# Design review: a minibinder for a pyridoxamine 5'-phosphate oxidase domain protein

The target is a pyridoxamine 5'-phosphate oxidase N-terminal domain-containing protein from Actinomycetota.

Target sequence: MTEPLPANVRAFVEAQPVGILATTRPDGSIRQSLVYHVLDGDRIEISTLGSRAKARDVARIGRASYCVPAHERPFASVTLEGPARIVTEGAGAITTALFGKIFGTPPDPPLTDEAVAAMDRVILELTVARAYGASYLPED

Starting binder: SALRRLYRREYRSLSRELRERGVSPEMRRVLRSLLRIEYRRLAARVRRDGSAAARERAERRLRSKSSLLKQAHDMMQ

Computed backbone of the complex, before any changes:
């Protein structure tokens, strides 16, 4: 069982809209993608088209690394790493929350899993097992 | 009203750009609905306040929301 994220790390990650997702290509090299996220417990949730290479990388390898930079001064970042998987059950609620964060207003009515699937969207879910870089964040 | 005319212009612009970029019909409907929700909120606020300043703020917010909807979809693909 992974240790819960410290409160200052959680607050920082929740406050940032985007991060850089690193996944592993079939040849072992690194793929990086700029993505939106929400944090739910110790899980990072990212909405993507199921056909995108980052989703296929995760389905194959089951791991990812996610760097969350500050969007403004003072510049800091946190890197989150761990097991990752592709999720369809519950994707409606997660995507609704993500759109609320991105756009300031969630879809109403909330998206269903069926609606999200009709858009060819899945959730890329990273369960944080390790966090680093946080030593430069303000203590709570 | 000027706000309603702006909303219809932005709605058409959003729809056109999303279609040109190949965004699915379902996603286009969702993104357009978010613009409509913002418009309804802003329109209600303008009706209550009525001032020229309130209308100007509402127009700026609507353009900003439209721009955000166009821009952010790229990162969600």
């Amino acid at each position: 069982m992974t240790e819960p994220l410290p409160a200052n790390v959680r607050a920082f990650v929740e406050a940032q809209p985007v991060g850089i997702l690193a996944t592993t290509r079939p040849d072992g090299s690194i793929r990086q993608s700029l993505v939106y996220h929400v944090l739910d417990g110790d899980r990072i949730e990212i909405s993507t088209l199921g056909s995108r290479a980052k989703a296929r990388d995760v389905a194959r390898i089951g791991r990812a690394s996610y760097c969350v930079p500050a969007h403004e001064r003072p510049f800091a970042s946190v890197t989150l790493e761990g097991p990752a998987r592709i999720v369809t059950e519950g994707a409606g609620a997660i995507t609704t929350a993500l759109f609320g964060k991105i756009f300031g207003t969630p879809p109403d009515p909330p998206l269903t899993d069926e609606a999200v699937a009709a858009m060819d969207r899945v959730i890329l879910e990273l369960t944080v097992a390790r966090a680093y870089g946080a030593s430069y964040l303000p203590e709570d | 009203s000027a706000l309603r005319r702006l909303y219809r212009r932005e709605y058409r612009s959003l729809s056109r750009e999303l279609r040109e970029r190949g965004v699915s019909p379902e996603m286009r409907r969702v993104l357009r609905s978010l613009l409509r929700i913002e418009y309804r909120r802003l329109a209600a606020r303008v009706r209550r306040d009525g001032s020229a300043a309130a209308r100007e703020r509402a127009e700026r917010r609507l353009r900003s929301k439209s721009s955000l909807l166009k821009q952010a979809h790229d990162m969600m693909q």

All structures and outcomes here are computational predictions, with no experimental confirmation.

## The helices facing target Phe103 and Met119

The first variant makes Leu68Met in binder helix 3, where leucine rests against target Phe103. The substitution is predicted to be about neutral for affinity, so the starting design remains the current lead. Methionine meets the same ring, suggesting that either hydrophobic side chain serves.

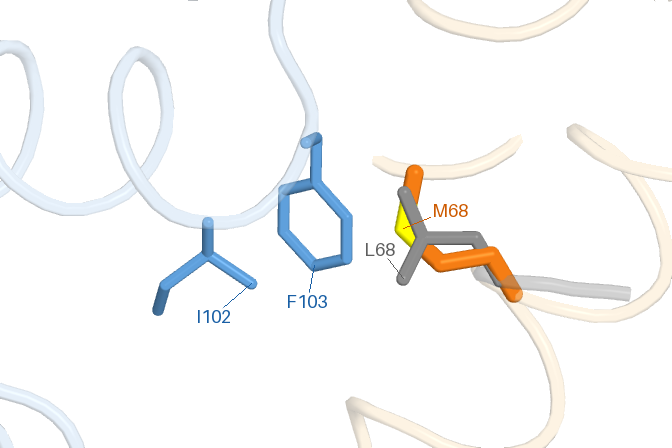
Leu68Met beside target Ile102 and Phe103, with the old side chain gray, the new one orange and target residues blue. Throughout, dashed lines are the polar contacts of just the one model drawn; a bond that most other predictions lack is treated as absent in the text.

Glu26Leu replaces a helix 2 glutamate that touches target Ala118. Given this substitution, the binder is expected to bind much as before, and the variant is not kept. Leucine shifts to target Ala115 and Met119 while binder Met27 loses target Arg121, perhaps an even trade.

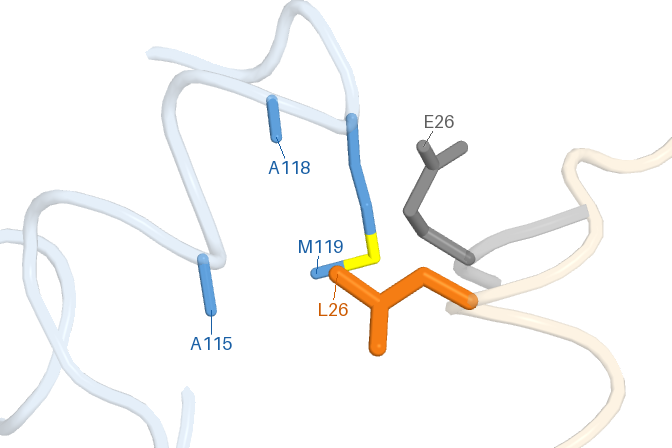
Glu26Leu with target Ala115, Ala118 and Met119.

Met27Ile/Leu31Val/Lys65Tyr/Met75Ser alters both helices. Met27 touches target Phe99, Met119 and Arg121; Leu31 and Lys65 meet target Phe103, with Lys65 hydrogen-bonding to its backbone; and Met75 covers target Val18, Leu34, Val35 and Tyr36. Predicted binding deteriorates sharply versus the current lead. No reliable bound arrangement emerges, and no single substitution can be blamed.

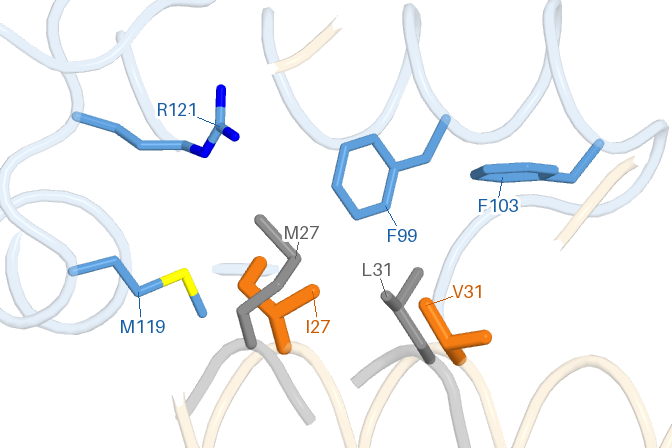
Met27Ile/Leu31Val with target Phe99, Phe103, Met119 and Arg121.

Ser24Tyr/Leu34Ala/Lys65Met/Met76Asp changes a loop serine grazing target Met119 and three neighbours of target Phe103. Of these, Met76 also reaches target Tyr36, Phe99 and Ile102. The takeaway is a large loss of predicted binding. The binder cannot be placed confidently; burying aspartate among aromatic rings is one plausible cause.

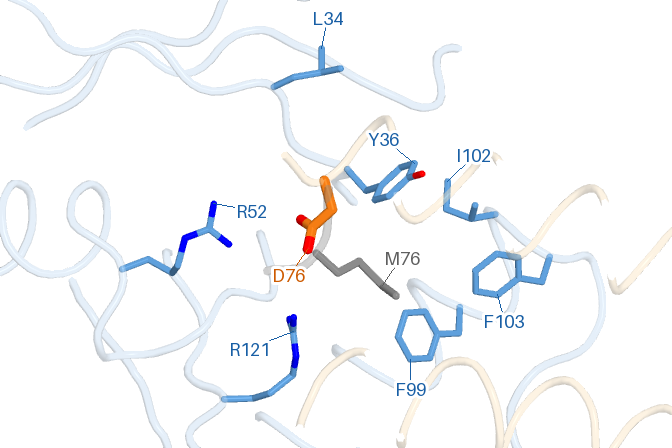
Met76Asp with target residues including Tyr36, Phe99, Ile102 and Phe103.

Met27Arg changes only the methionine lying against target Phe99, Met119 and Arg121. It is expected to weaken binding greatly. There is no dependable complex to inspect, but a positive charge beside target Arg121 would probably be repelled.

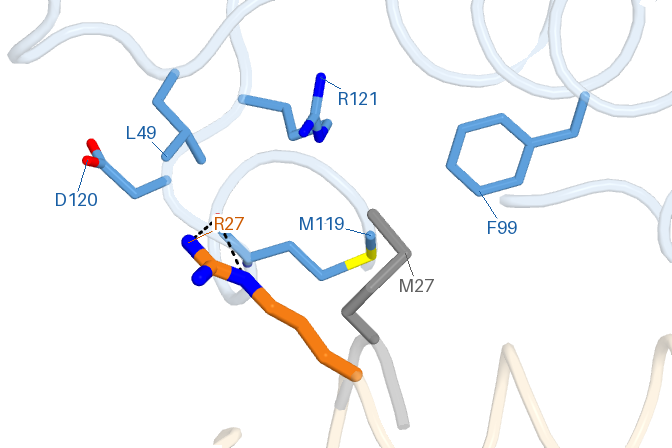
Met27Arg near target Phe99, Met119 and Arg121.

Leu34Phe enlarges a binder helix 2 residue that touches target Phe103. This is predicted to make the binder bind worse. The ring adds target Phe99, Thr105, Pro106 and Pro107 to its contacts, but binder Arg41 loses its hydrogen bond to target Thr105. The extra bulk may crowd that loop.

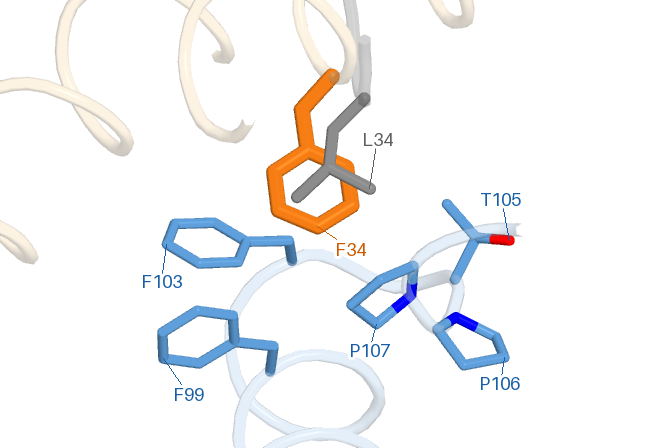
Leu34Phe with target Phe99, Phe103, Thr105, Pro106 and Pro107.

Leu69Arg replaces a helix 3 leucine bordering target Phe103. The substitution reduces predicted affinity. Arginine still reaches the ring, but binder Met76 no longer does, suggesting that a long, charged side chain unsettles this hydrophobic cluster.

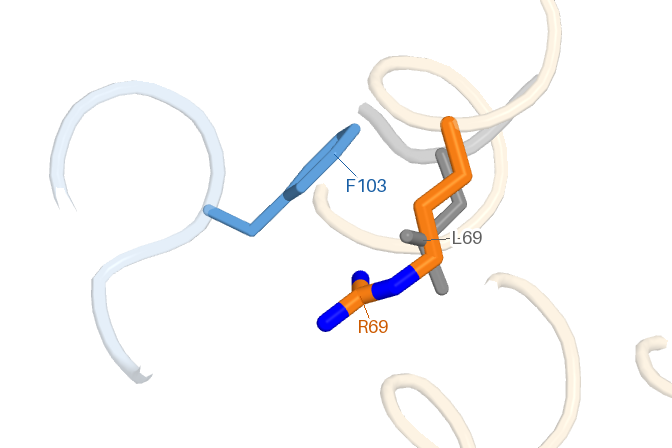
Leu69Arg beside target Phe103.

Glu38Gln/Met76Leu changes a helix 2 glutamate skimming target Thr105 and the methionine among the target's aromatic rings. With this pair, the binder is predicted to bind about the same, and the current lead stands. Gln38 hydrogen-bonds to target Thr105, while Leu76 keeps target Tyr36 and Phe99 but loses Ile102 and Phe103. Gains and losses may cancel.

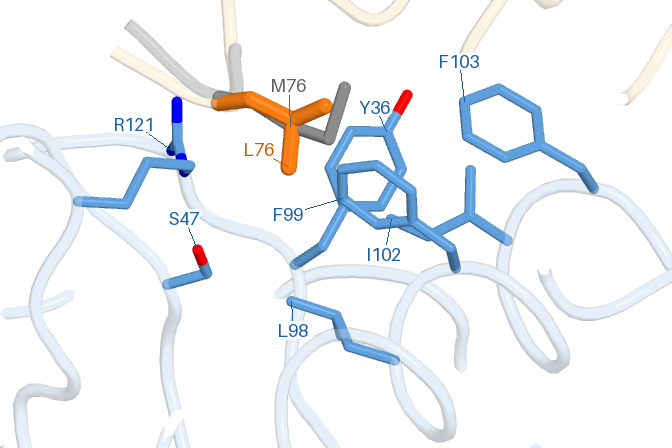
Met76Leu amid target Tyr36, Phe99, Ile102, Phe103 and Arg121.

## The start of helix 2 and the neighbouring aromatic patch

Glu26Gly/Leu34Arg replaces binder side chains touching target Ala118 and Phe103, respectively. Computed binding falls far below that of the current lead. No trustworthy placement results; glycine may loosen the helix, and arginine may suit the hydrophobic surface poorly.

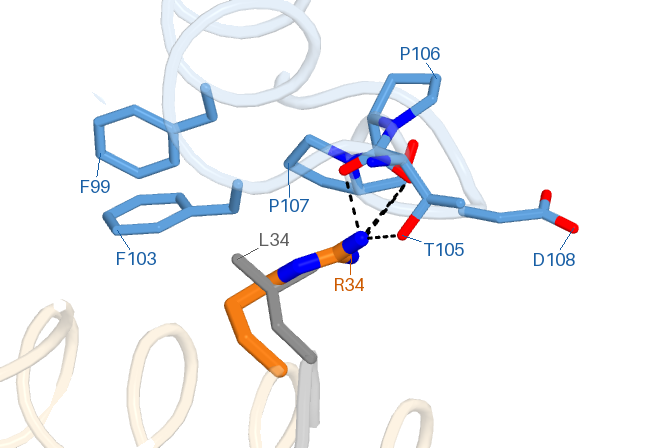
Leu34Arg near target Phe99, Phe103 and the Thr105 to Asp108 loop.

Glu26Pro again replaces the glutamate beside target Ala118. The upshot is that predicted binding improves, and this variant becomes the current lead. Proline keeps that contact, binder Val30 gains target Met119, and binder Gln77 loses target Leu49. Proline often suits a helix's first turn and may steady it in a way leucine cannot.

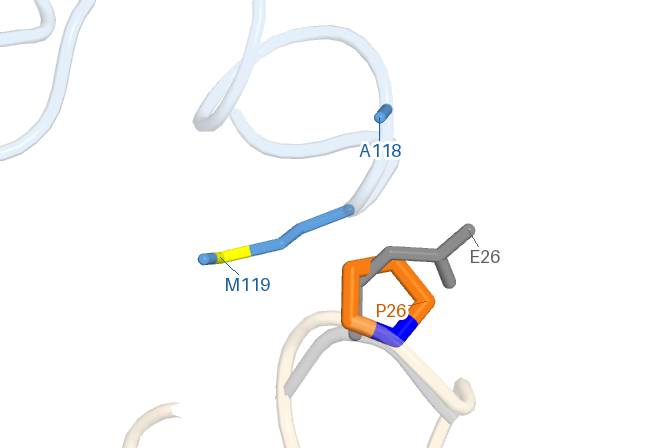
Glu26Pro with target Ala118 and Met119.

Met27Glu/Met76Leu exchanges the methionine against target Phe99, Met119 and Arg121 and the one against target Tyr36, Phe99, Ile102 and Phe103. The pair is expected to improve binding and is carried forward. Glu27 forms a salt bridge with target Arg121, binder Leu31 takes over contact with target Phe99, and Leu76 retains its predecessor's partners. Charge pairing would fit the opposite result for Met27Arg, although Glu27 is never tested alone.

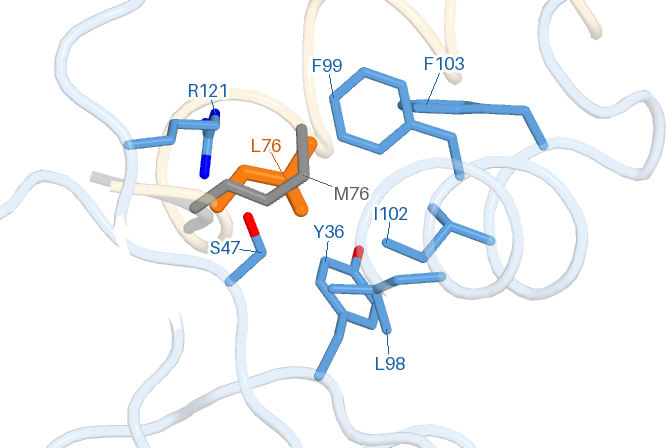
Met76Leu with target Tyr36, Phe99, Ile102, Phe103 and Arg121.

## Helix 3 and the rim of the site

Ile37Gln/Arg41Gln/Gln71Ser/Met75Ala alters the periphery. Ile37 touches target Thr105, Arg41 hydrogen-bonds to it, Gln71 has no consistent partner, and Met75 covers target Val18, Leu34 and Tyr36. Together the substitutions are predicted to make the binder bind better, and all enter the current lead. Gln37 only brushes the target loop, Gln41 and Ser71 make no lasting contact, and Ala75 keeps target Leu34 and Tyr36. These thinner contacts do not explain the gain.

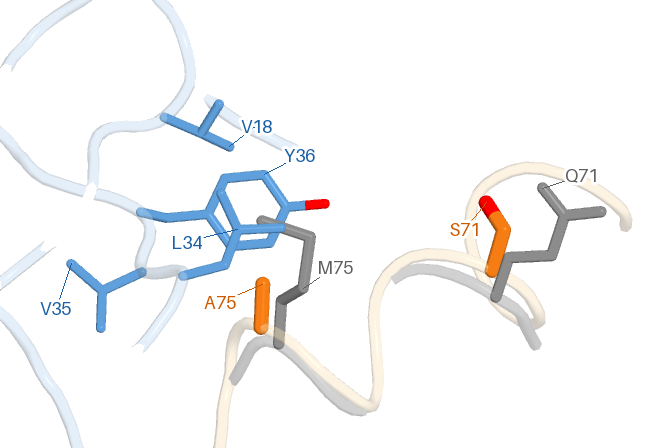
Gln71Ser/Met75Ala with target Val18, Leu34, Val35 and Tyr36.

Ser64Ala/Leu69Ile changes a serine without a regular target partner and a leucine against target Phe103. The substitutions are roughly neutral for predicted affinity and are not kept. Ala64 remains uninvolved, and isoleucine apparently supplies equivalent hydrophobic contact with the ring.

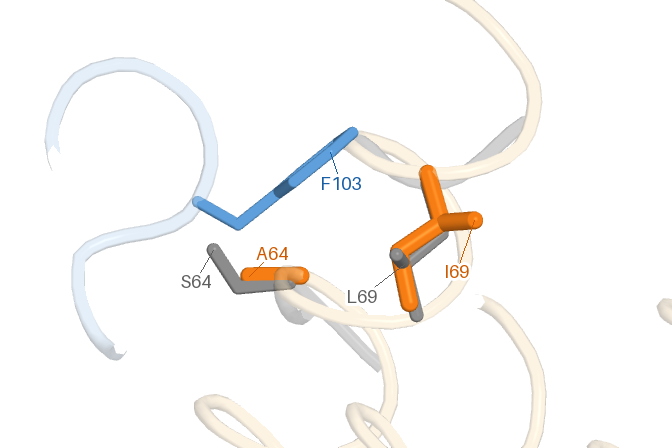
Ser64Ala/Leu69Ile with target Phe103.

Leu69Arg is next applied to the current lead, where leucine still adjoins target Phe103. Given arginine here, the binder is expected to bind worse. The ring contact survives, but binder Leu31 loses target Phe99. As before, the charge seems to disturb neighbouring packing.

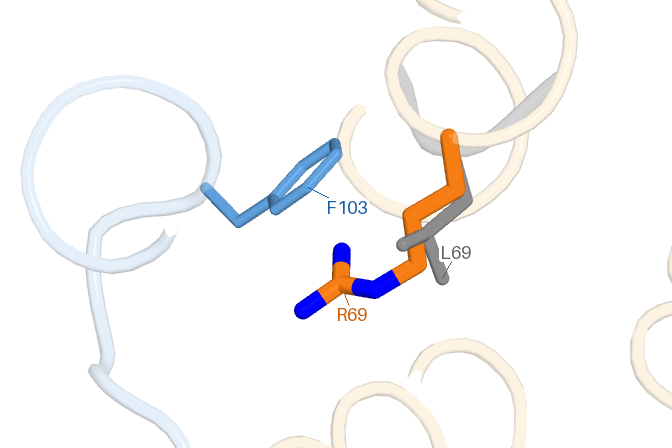
Leu69Arg next to target Phe103.

## Helix 2 and the surface from target Arg121 to Phe103

Glu27Met/Leu68Gly replaces the glutamate paired with target Arg121 and a leucine against target Phe103. Modelled binding deteriorates steeply versus the current lead. Met27 touches target Phe99, Met119 and Arg121 without a salt bridge, and Gly68 scarcely reaches target Phe103. Either loss could matter, and glycine may also destabilize helix 3.

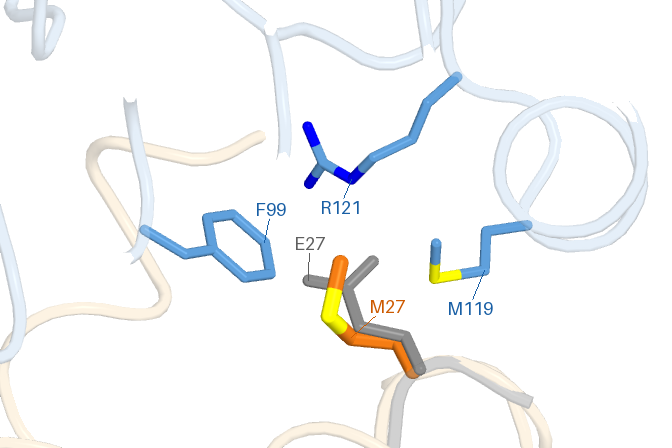
Glu27Met with target Phe99, Met119 and Arg121.

Glu27Met/Gln37Leu changes the same glutamate and a glutamine lightly touching target Thr105, Pro106 and Asp108. The takeaway is much weaker predicted binding. The salt bridge disappears, Leu37 only grazes target Thr105, and binder Pro26, Val30 and Leu31 lose target Ala118, Leu111 and Phe99, respectively. The shared reversion points toward Glu27 mattering, without isolating it.

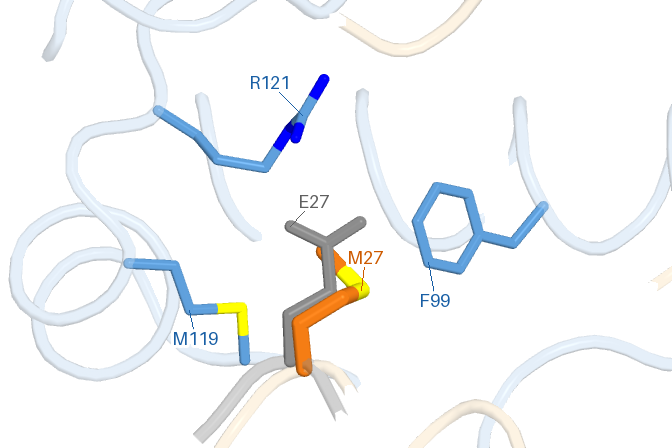
Glu27Met beside target Phe99, Met119 and Arg121.

Leu35His changes a helix 2 residue with no sustained target contact. It is expected to leave binding about as is and is not kept. Histidine also finds no partner, probably because the position lies outside the interface.

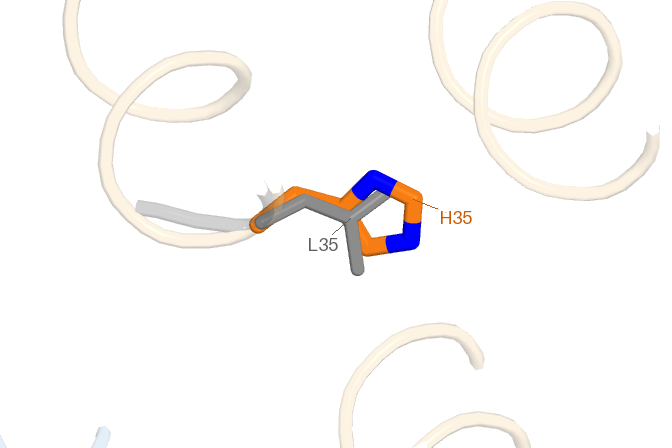
Leu35His, with no target residue near enough to draw.

## The whole interface

The best design carries Glu26Pro/Met27Glu/Ile37Gln/Arg41Gln/Gln71Ser/Met75Ala/Met76Leu. It is predicted to bind far better than the starting design, with a confidently modelled interface.

Final binder: SALRRLYRREYRSLSRELRERGVSPPERRVLRSLLRQEYRQLAARVRRDGSAAARERAERRLRSKSSLLKSAHDALQ

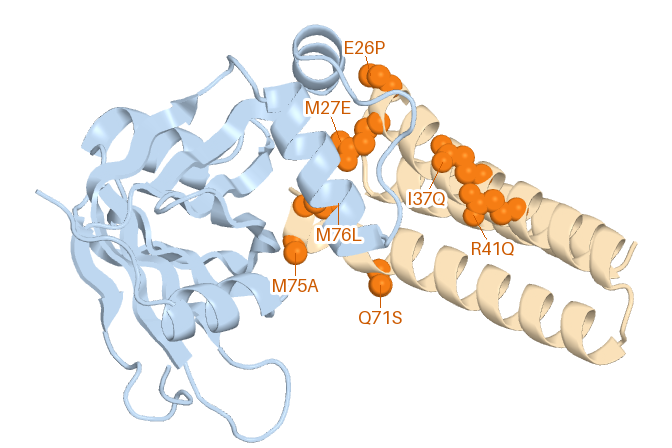
The final complex, with the target pale blue, the binder pale orange and side chains that differ from the start as orange spheres.

The predictions favor an aliphatic collar around target Phe103, formed by binder Leu31, Leu34, Leu68, Leu69, Ala72 and Leu76, with Lys65 hydrogen-bonding to the target backbone. Methionine is tolerated at 68 and isoleucine at 69. Binder Val30, Leu31 and Leu76 cover target Phe99, and a small Ala75 suffices against target Leu34 and Tyr36. The binder's terminal backbone hydrogen-bonds to target Arg121, Thr48 and Lys54.

At the start of helix 2, the predictions favor proline at 26 and, on evidence from paired substitutions, glutamate at 27 opposite target Arg121. They disfavor arginine at binder positions 27 and 69 and phenylalanine at 34. Alanine or arginine at 34, glycine at 68 and aspartate at 76 also warrant caution, although each appears only alongside other substitutions.